# Antibody Fv against emfourin

Target: protealysin inhibitor emfourin, from Janibacter (possibly one domain of it): MGVTPAGEGGAPDPAREQPEPVDGAADAALRLTRTGGVAGLTRTRELTLGELPEPDARAFRSLIEGPQLPRLADEAPPRPDAFCYGLSCERPELDVQVPEAALPQATRRLFERTLRREG

Starting design, with HC (VH) and LC (VL) each numbered sequentially from its first residue: VH: QVQLQQSGPGLVKPSQTLSLTCGISGDSITNSDSLWNWLRQSPSRGLEWLGRTNYYDRWQNDYAVSMKSRITINPDTSRNQFSLQLNSVTPEDTAVYYCARYDEWSPDTPPNAFDVWGRGTLVTVSS VL: QSVLTQPPSASGTPGQRVTISCSGSSSNIGDYSVNWYQQVPGKPPKLLIYYSDERLSGVSDRFSGSKSGTSASLAISGLQSEDEADYYCEALDSNLSGWVFGGGTKLTVL

Structure prediction before any mutation:
């Protein structure tokens, strides 16, 4: 089914030691949403990675560049009154909706604290 | 700091209406992040959620399926409070009644939980 | 009967670790997070754990929660006399379109 990641490797991965200039993925606008819940209230935050604490920016970069969120979105249907989280950006292209129950707790906590912080 | 203050009579006769009020301080009943609930607790049934009211674009109400035919919860924005009316009570409705906030969003409180409770009102249904 | 099933009682001695189980179904714990409440006699329930494993600020790290499948567990390590109370689990339920609670567990500390 899924293939192994990259067909070649090294330890550490040399292709990831020197990130490209910041005006690439770091400048990308992200849109994070939470929908659903009992009240049905939508919360939205638009941000760039530069606005976040370094550990959070690193986690988001991993999520937008990796396969985890699209896989989780395919695995679980939305549920009544449950939260659903959306993450989108243009570079790399991503637009997914993931039900709360499908998210690892660390990812859910990351999304929740990001939505709560306005600066 | 959010606090809930309950009031209402502790004795109600069978077939009459149980009526309680919950006042809110430190939060607004129209805060779209908060749901305002009534629950009850008895030795035979434990904790039961009865219903809620909340404001999001308009007032929304929802009631436990078992209670829908008898229950009304009304907000009162001018007094920052909400009420419970339970019609046609029987001795099986004897319980400690609680009002509680369920918060789906707050910078200072945990989401998705009954995080603030009133002190409870024992209501006895007896002739 | 309560929708979520808890043992009616549990006990331990000071310093021990005690767990309290909460059993549900796919319509509640299987799909939704679990909250835990402590209730001292004569007082309302008090939130301890939300989102299945998050502690409320000010709650001792001796308390922890977990969830697997359709079951949840509250663990209390380093048991103290002040932990003697009733403990309730809670979750949303999609069939009932509302919140459901466990029947409660009376914890006795010897």
């Amino acid at each position: 089914m899924g293939v192994t990641p990259a067909g070649e490797g090294g330890a550490p991965d040399p292709a990831r030691e020197q990130p490209e200039p910041v005006d690439g993925a770091a400048d990308a606008a992200l849109r994070l949403t939470r929908t659903g819940g009992v009240a049905g209230l939508t919360r939205t935050r638009e941000l760039t990675l530069g606005e976040l604490p370094e550990p959070d920016a690193r986690a988001f970069r991993s999520l937008i560049e990796g396969p985890q969120l699209p896989r989780l979105a395919d695995e679980a249907p939305p549920r009544p009154d449950a939260f659903c989280y959306g993450l989108s950006c243009e570079r790399p292209e991503l637009d997914v909706q993931v039900p709360e129950a499908a998210l690892p707790q660390a990812t859910r906590r990351l999304f929740e604290r990001t939505l709560r912080r306005e600066g | 700091q959010v606090q809930l203050q309950q009031s209402g009579p502790g004795l109600v006769k069978p077939s009459q209406t149980l009526s309680l009020t919950c006042g809110i301080s430190g939060d607004s009943i129209t805060n779209s992040d908060s749901l305002w609930n009534w629950l009850r607790q008895s030795p035979s049934r434990g904790l039961e959620w009865l219903g809620r009211t909340n404001y999001y674009d308009r007032w929304q109400n929802d009631y436990a399926v078992s209670m829908k035919s008898r229950i009304t919860i009304n907000p009162d924005t001018s007094r920052n409070q909400f009420s419970l009316q339970l019609n046609s009570v029987t001795p099986e409705d004897t319980a400690v009644y609680y009002c509680a906030r369920y918060d789906e969003w707050s910078p200072d409180t945990p989401p998705n939980a009954f995080d603030v409770w009133g002190r409870g009102t024992l209501v006895t249904v007896s002739s | 009967q309560s929708v979520l099933t808890q043992p009616p009682s549990a006990s331990g001695t000071p310093g021990q670790r005690v767990t309290i189980s909460c059993s549900g179904s796919s319509s509640n714990i299987g799909d939704y997070s679990v909250n835990w409440y402590q209730q001292v006699p004569g007082k309302p329930p008090k939130l301890l754990i939300y989102y299945s494993d998050e502690r409320l600020s000010g709650v001792s790290d001796r308390f922890s929660g977990s969830k697997s499948g359709t079951s949840a567990s509250l663990a209390i390590s380093g048991l103290q006399s002040e932990d003697e109370a009733d403990y309730y689990c809670e979750a949303l339920d999609s069939n009932l379109s509302g919140w459901v609670f466990g029947g409660g567990t009376k914890l006795t500390v010897l």

All structures and effects on this page come from computation on the modelled interface, and none has been tested by experiment.

## HC D33L and HC P107S

HC D33, in CDR-H1, makes a salt bridge with target R43, a strand residue. HC P107, in CDR-H3, has only marginal contact with target R116. The variant puts leucine at 33 and serine at 107.

The interface with the target after both edits is predicted to be far less stable, so the starting design remains the template. The model finds no reliable placement for the variant, and no new contacts can be read. A likely reason is that leucine has no charge to pair with R43, though P107S is not tested separately.

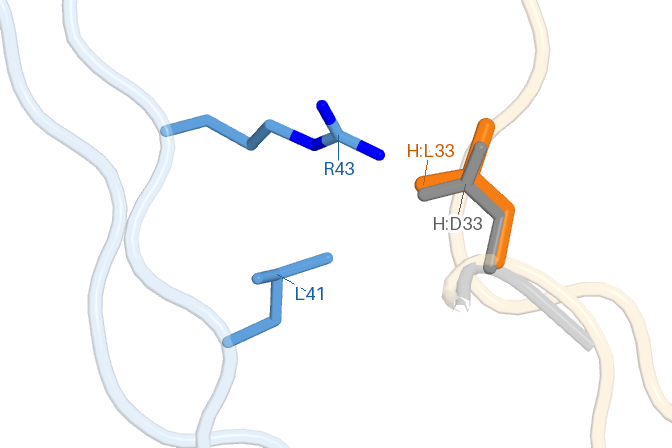
HC D33L shown near target L41 and R43, with the variant laid onto the earlier pose; the old side chain is gray, the new one orange and the target's residues blue. Each close-up shows one of several predicted models, with close polar atoms joined by dashes; the discussion ignores those that don't recur across predictions.

## HC E104W, LC Y32N and LC D53F

HC E104, in CDR-H3, is well connected. Its backbone H-bonds to target R34, its side chain H-bonds to the backbone of V38 and A39, and it packs against G37, V38 and F83. LC Y32, in CDR-L1, H-bonds to the backbone of P80 and packs against A82. LC D53, in CDR-L2, H-bonds to and packs against Q105 and makes a salt bridge with R109. The edits bring in tryptophan, asparagine and phenylalanine respectively.

The predicted binding call for this variant is a loss, and the template does not change. Again the model gives no dependable pose. Phenylalanine cannot keep the charge pairing with R109, which probably contributes, but three edits arrive together and the share of each is unknown.

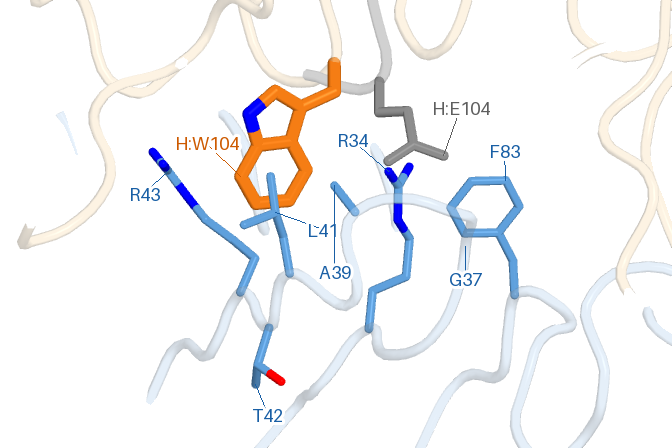
HC E104W beside target R34, G37, A39, L41, T42, R43 and F83.

## HC S106R, LC D31Q and LC Y32Q

HC S106, in CDR-H3, has a backbone H-bond to target R116. LC D31, in CDR-L1, packs against R79 and forms a salt bridge with it. Its neighbor LC Y32 holds the backbone of P80 and packs against A82. The variant carries arginine at HC 106 and glutamine at both LC positions.

It would seem from the prediction that these edits leave affinity for the target lower, and the starting design is kept. The new contacts cannot be assigned with confidence. One plausible factor is that R106 brings a positive charge close to R116, which is also positive.

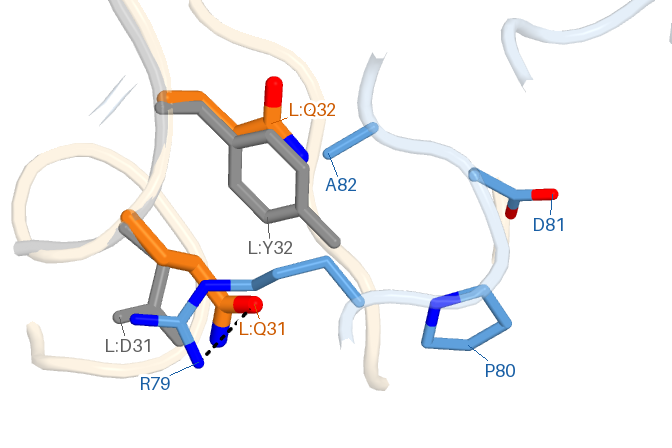
LC D31Q and LC Y32Q near target R79, P80, D81 and A82.

## HC S32P and LC D31G

HC S32, in CDR-H1, grazes target L41. LC D31 has the R79 salt bridge described above. The variant places proline at HC 32 and glycine at LC 31.

The predicted effect of the two edits on binding is favorable, and both are carried forward in a new template. HC P32 now packs against L41, while LC G31 has only slight contact with R79 and A101. Elsewhere, HC W105 gains a backbone H-bond to R116 and LC S26 gains one to R79. Proline's nonpolar surface plausibly suits L41. The D31 salt bridge appears dispensable in this pairing, but neither edit is isolated.

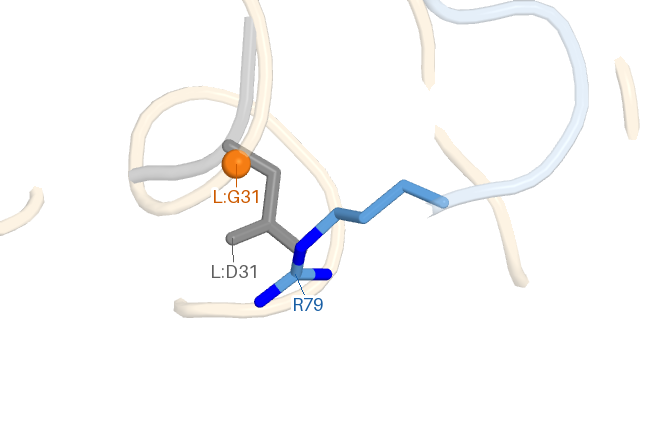
LC D31G next to target R79.

## HC L35I and HC W105I

HC L35, in CDR-H1, packs against target V38. HC W105, in CDR-H3, covers R34, R43, L115 and R116 and has its backbone H-bond to R116. Both become isoleucine here.

The interface with the target after this pair of edits is predicted to be less stable, and the template stands. I35 packs against V38 and also A39, so its contacts hold up. I105 reaches only R34 and R43, losing L115 and R116 on the helix. Isoleucine is much smaller than tryptophan, which makes W105I the likelier cause, though not a proven one.

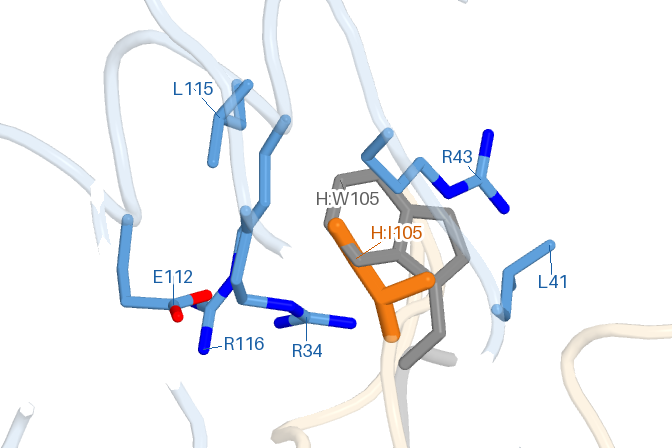
HC W105I among target R34, L41, R43, E112, L115 and R116.

## LC Y32D, LC D53Y and LC W99Q

In the template, LC Y32 packs against target R79 and H-bonds to the backbone of P80. LC D53 H-bonds to Q105 and pairs with R109. LC W99, in CDR-L3, packs against V38. The edits give aspartate, tyrosine and glutamine.

The binding call predicted for this variant is a loss, and none of its edits is kept. The binder settles in a different pose: D32 lies loosely near P55, Y53 packs against E17, Q18 and P19, and Q99 has no lasting contact. Neutral Y53 cannot replace the D53 charge opposite R109, which may help to explain the shift. The three edits cannot be told apart.

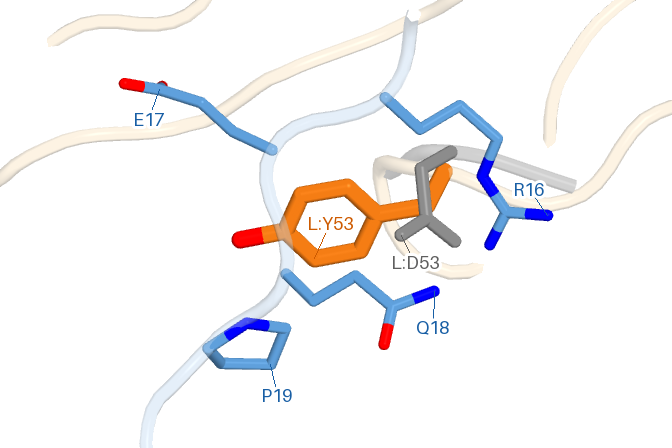
LC D53Y near target R16, E17, Q18 and P19, with the old binder laid onto the new pose.

## HC S106Q, LC S26A and LC G31S

HC S106 now has only slight contact with target R116. LC S26, in CDR-L1, has a backbone H-bond to R79, and LC G31 sits loosely near R79 and A101. The variant has glutamine, alanine and serine at these positions.

It would seem, as modelled, that the edits leave affinity lower, so the template is unchanged. Q106 gains a backbone H-bond to R116, S31 H-bonds to and packs against R79, and HC Q60 H-bonds to the backbone of A39. Against that, A26 loses its contact, HC W105 loses its backbone H-bond to R116, and LC E54 no longer packs against R109. With gains and losses this mixed, the contacts do not clearly explain the result.

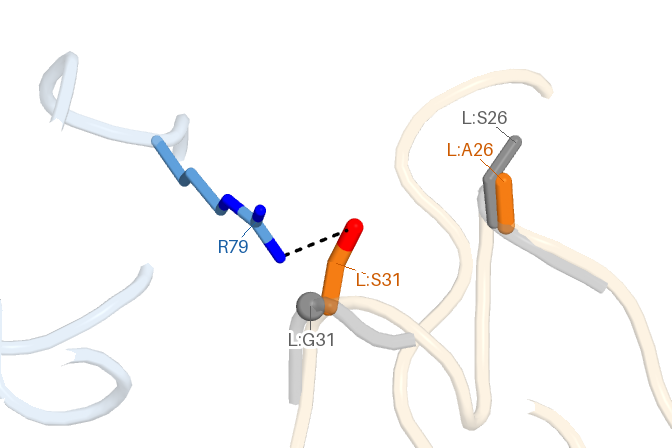
LC G31S and LC S26A around target R79.

## HC L35F and LC Y32H

HC L35 packs against target V38, and LC Y32 contacts R79 and the backbone of P80. Phenylalanine and histidine take their places.

The effect on binding is predicted to be strongly detrimental, and the template stays put. No trustworthy pose emerges, so the new contacts are unknown. Phenylalanine is bulkier than leucine and may not fit against V38, but the change at LC 32 could matter as much.

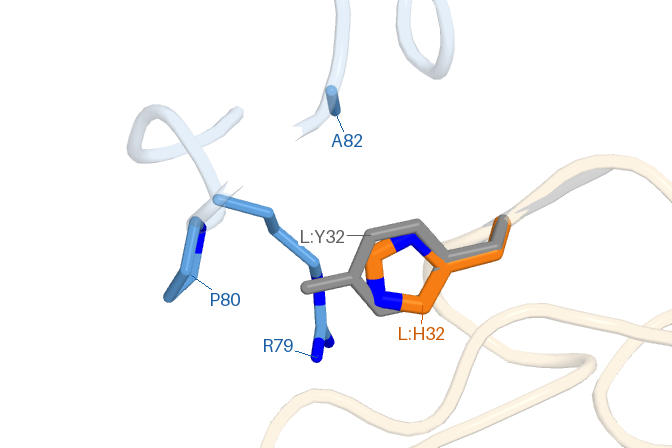
LC Y32H near target R79, P80 and A82, with the variant laid onto the earlier pose.

## LC G31L and LC Y51K

LC G31 touches target R79 and A101 only lightly. LC Y51, in CDR-L2, has a backbone H-bond to Q105 and packs against R108 on the helix. The variant introduces leucine and lysine.

The interface with the target after these edits is expected to be much less stable, and neither is retained. The model does not place the variant with confidence. Lysine puts a positive charge near positive R108, a probable source of repulsion, while the effect of G31L alone remains open.

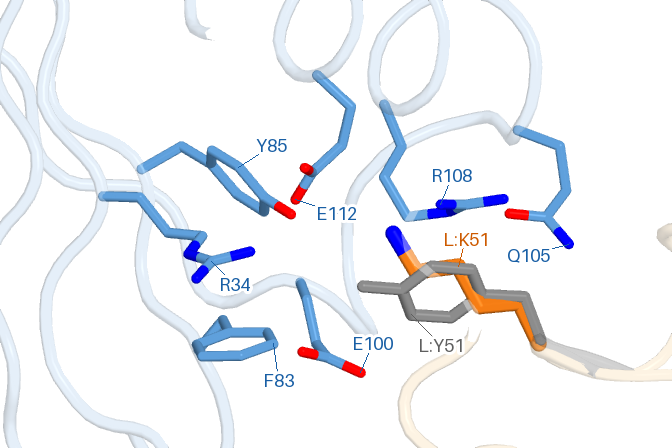
LC Y51K facing target R34, F83, Y85, E100, Q105, R108 and E112, with the variant laid onto the earlier pose.

## LC S26T and LC E54R

LC S26 provides the backbone H-bond to target R79. LC E54, in CDR-L2, makes salt bridges with R108 and R109 and packs against R109. The edits are threonine at 26 and arginine at 54.

The predicted binding call is a large loss, and the template carries on as it was. No secure pose is available for comparison. E54R reverses the charge facing two arginines, so repulsion is a likely reason, although S26T is changed at the same time.

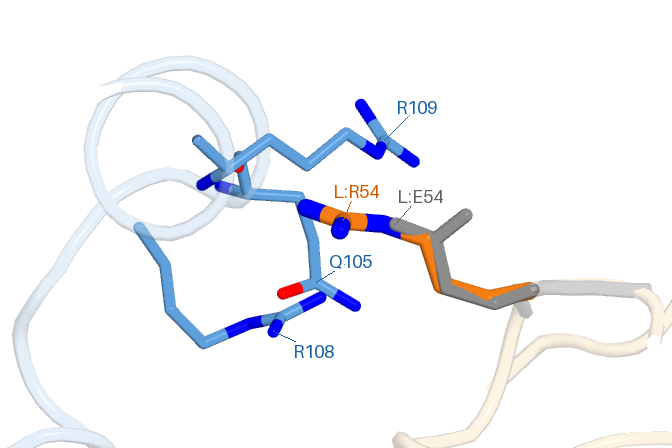
LC E54R opposite target Q105, R108 and R109, with the variant laid onto the earlier pose.

## LC S26V and LC G31D

Both positions are in CDR-L1 near target R79: S26 through its backbone H-bond, G31 through marginal contact. The variant has valine at 26 and brings back the original aspartate at 31.

It would seem from the model that the edits leave affinity lower, and G31 stays in the template. D31 does recover its packing and salt bridge with R79, but V26 has no steady contact. The restored charge pair is evidently not enough here, and the contacts do not show which edit weighs more.

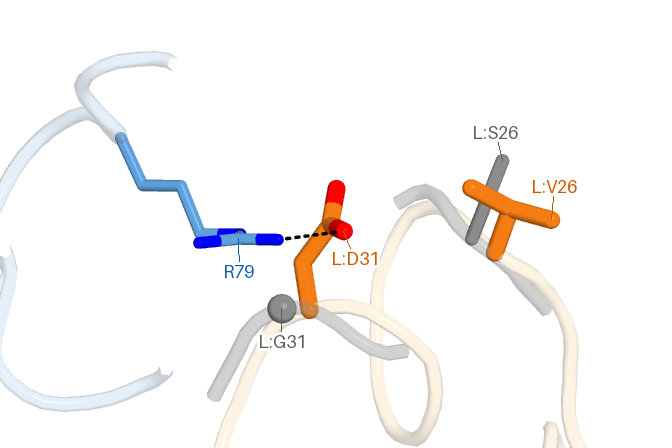
LC G31D and LC S26V near target R79.

## LC G31A and LC S52F

LC G31 has its light contact with target R79 and A101, and LC S52, in CDR-L2, has no steady contact at all. They change to alanine and phenylalanine.

The predicted effect on binding is detrimental, so neither edit is adopted. A31 packs against R79 and F52 just reaches Q105. Three contacts disappear at unedited positions: HC P32 with L41, and the backbone H-bonds from HC W105 to R116 and from LC S26 to R79. Those losses agree with the result, but the contacts do not show which edit causes them.

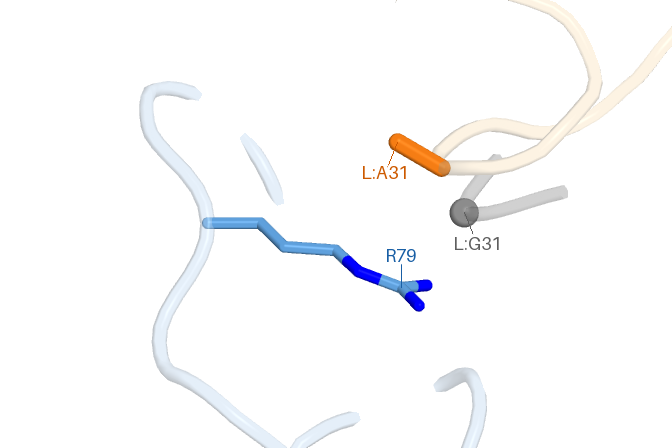
LC G31A beside target R79.

## LC S33Y and LC E54D

LC S33, in CDR-L1, has no steady contact with the target. LC E54 bridges R108 and R109 and packs against R109. Tyrosine replaces the serine, and aspartate replaces the glutamate.

The interface with the target after the two edits is predicted to be more stable, and both join the template. Y33 H-bonds to the backbone of E100 and packs against E100 and A101. D54 keeps both salt bridges but not the packing. HC Q60 H-bonds to the backbone of A39, and HC W105 and P111 pack against E112, while the W105 backbone H-bond to R116 is lost. Tyrosine is larger than serine and can both pack and H-bond, a reasonable explanation for part of the gain.

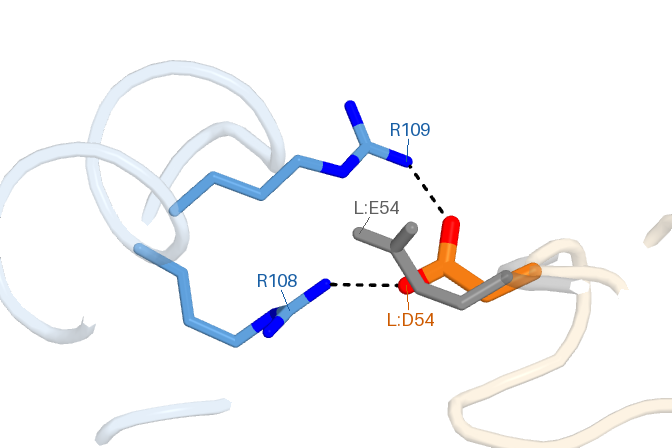
LC E54D with target R108 and R109.

## HC L35V and HC N112L

HC L35 packs against target V38, and HC N112, in CDR-H3, packs against F83. The variant has valine and leucine instead.

The binding call is predicted to be a loss, and the template keeps L35 and N112. V35 still packs against V38 and L112 against F83. What goes missing is elsewhere: the HC Q60 H-bond to the backbone of A39, and the packing of HC W105 and P111 against E112. The edited residues' own contacts therefore do not explain the outcome.

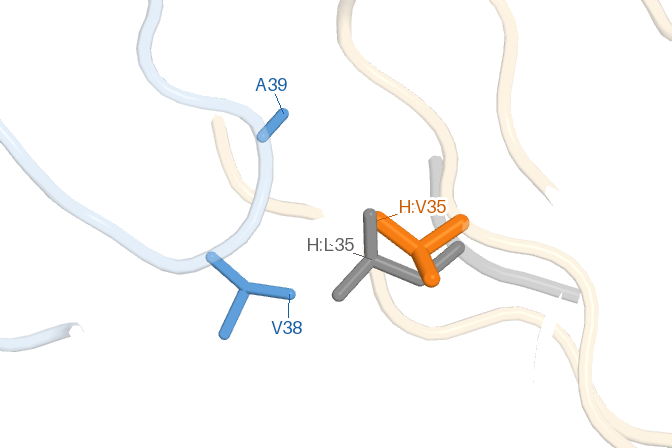
HC L35V near target V38 and A39.

## LC Y32I, LC Y51W and LC S94G

LC Y32 packs against target R79 and H-bonds to the backbone of P80. LC Y51 H-bonds to E100, packs against E100 and R108, and has its backbone H-bond to Q105. LC S94, in CDR-L3, packs against P80. The edits are isoleucine, tryptophan and glycine.

It would seem, on the computed interface, that affinity is left lower, and all three original residues remain. W51 keeps its H-bonds and packs against F83, R108 and E112. I32 packs against A82 only, and G94 merely grazes D81. LC S27 gains a backbone H-bond to R79, but HC Q60, W105 and P111 lose the contacts that arrived with the current template. Isoleucine has no polar side-chain group to hold the P80 backbone, which probably counts against it.

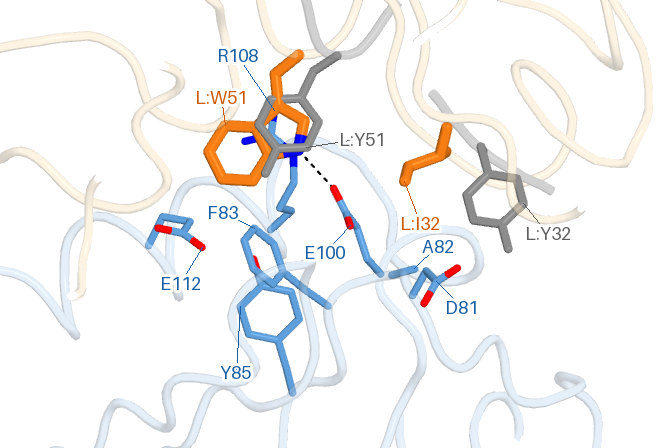
LC Y51W and LC Y32I among target D81, A82, F83, Y85, E100, R108 and E112.

## HC Y56D and HC W105L

HC Y56, in CDR-H2, packs against target G40 and L41. HC W105 packs against R34, R43, E112, L115 and R116. Aspartate and leucine replace them.

The effect on binding is predicted to be strongly detrimental, and the template is untouched. The model offers no confident arrangement of the variant. Aspartate is charged and poorly suited to packing against L41, and leucine is smaller than tryptophan. Either change could be responsible.

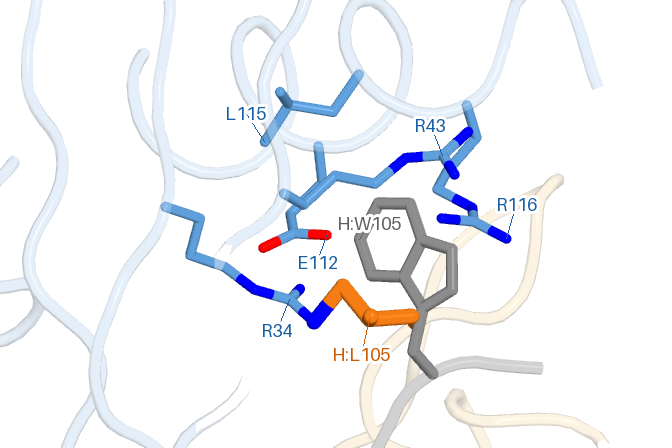
HC W105L near target R34, R43, E112, L115 and R116.

## HC N31K, HC L35I and HC Y56L

HC N31, in CDR-H1, has no steady contact with the target. HC L35 packs against V38, and HC Y56 against G40 and L41. The variant carries lysine, isoleucine and leucine.

The interface with the target after the three edits is predicted to be more stable, and all of them are carried forward. K31 still makes no steady contact. I35 packs against V38 and A39, and L56 stays on G40 and L41. LC L92 now packs against D81, while HC W105 and P111 lose E112 and LC Y51 no longer packs against E100. Nonpolar side chains plausibly suit the loop around V38 and L41, but the edits are not separated and the role of K31 is unexplained.

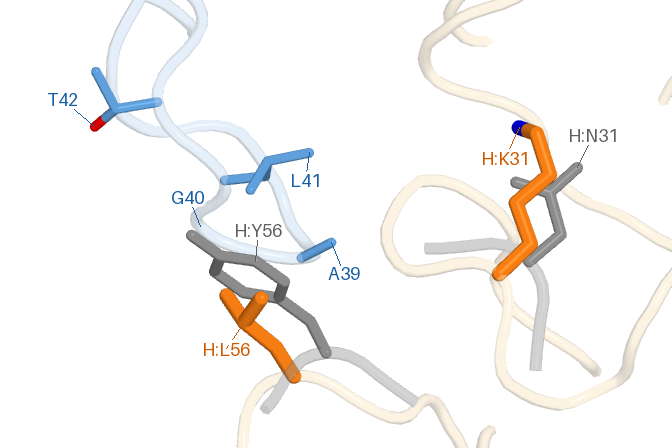
HC Y56L and HC N31K near target A39, G40, L41 and T42.

## Final design

This last variant is the overall best, predicted to bind far better than the starting design. It carries HC N31K, S32P, L35I and Y56L with LC D31G, S33Y and E54D: VH: QVQLQQSGPGLVKPSQTLSLTCGISGDSITKPDSIWNWLRQSPSRGLEWLGRTNYLDRWQNDYAVSMKSRITINPDTSRNQFSLQLNSVTPEDTAVYYCARYDEWSPDTPPNAFDVWGRGTLVTVSS VL: QSVLTQPPSASGTPGQRVTISCSGSSSNIGGYYVNWYQQVPGKPPKLLIYYSDDRLSGVSDRFSGSKSGTSASLAISGLQSEDEADYYCEALDSNLSGWVFGGGTKLTVL

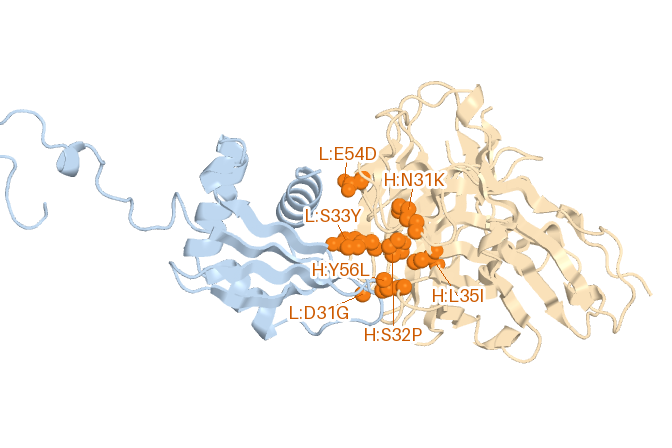
The whole final complex, with the target pale blue, the binder pale orange and the side chains that differ from the start as orange spheres.

## What this target wants from a binder

The predictions favor acidic side chains opposite the target's arginines. HC D33 faces R43, LC D53 faces R109, and LC 54 faces R108 and R109, where aspartate serves as well as glutamate for the salt bridges. Neutral replacements at HC 33 and LC 53, and arginine at LC 54, all come with predicted losses, though always beside other edits. Added positive charge near R108 or R116 is also best avoided. Not every charge pair pays, however: LC D31 bridges R79, yet glycine is the residue in the final design.

The loop from V38 to L41 favors compact, nonpolar side chains: proline at HC 32, isoleucine at HC 35 and leucine at HC 56. Phenylalanine at 35 and aspartate at 56 appear in variants with large predicted losses. Isoleucine at 35 appears in both a losing and a winning variant, so its benefit depends on, or is hidden by, its partners.

HC W105 is best left as a large aromatic, since isoleucine and leucine both accompany losses. HC E104 links R34, V38, A39 and F83, and its one replacement fares worse. On the light chain, tyrosine is favored at 32, 33 and 51, where it combines packing with H-bonds. Five different replacements at LC 32 all coincide with losses, which makes it a position to preserve, even though none is tested alone.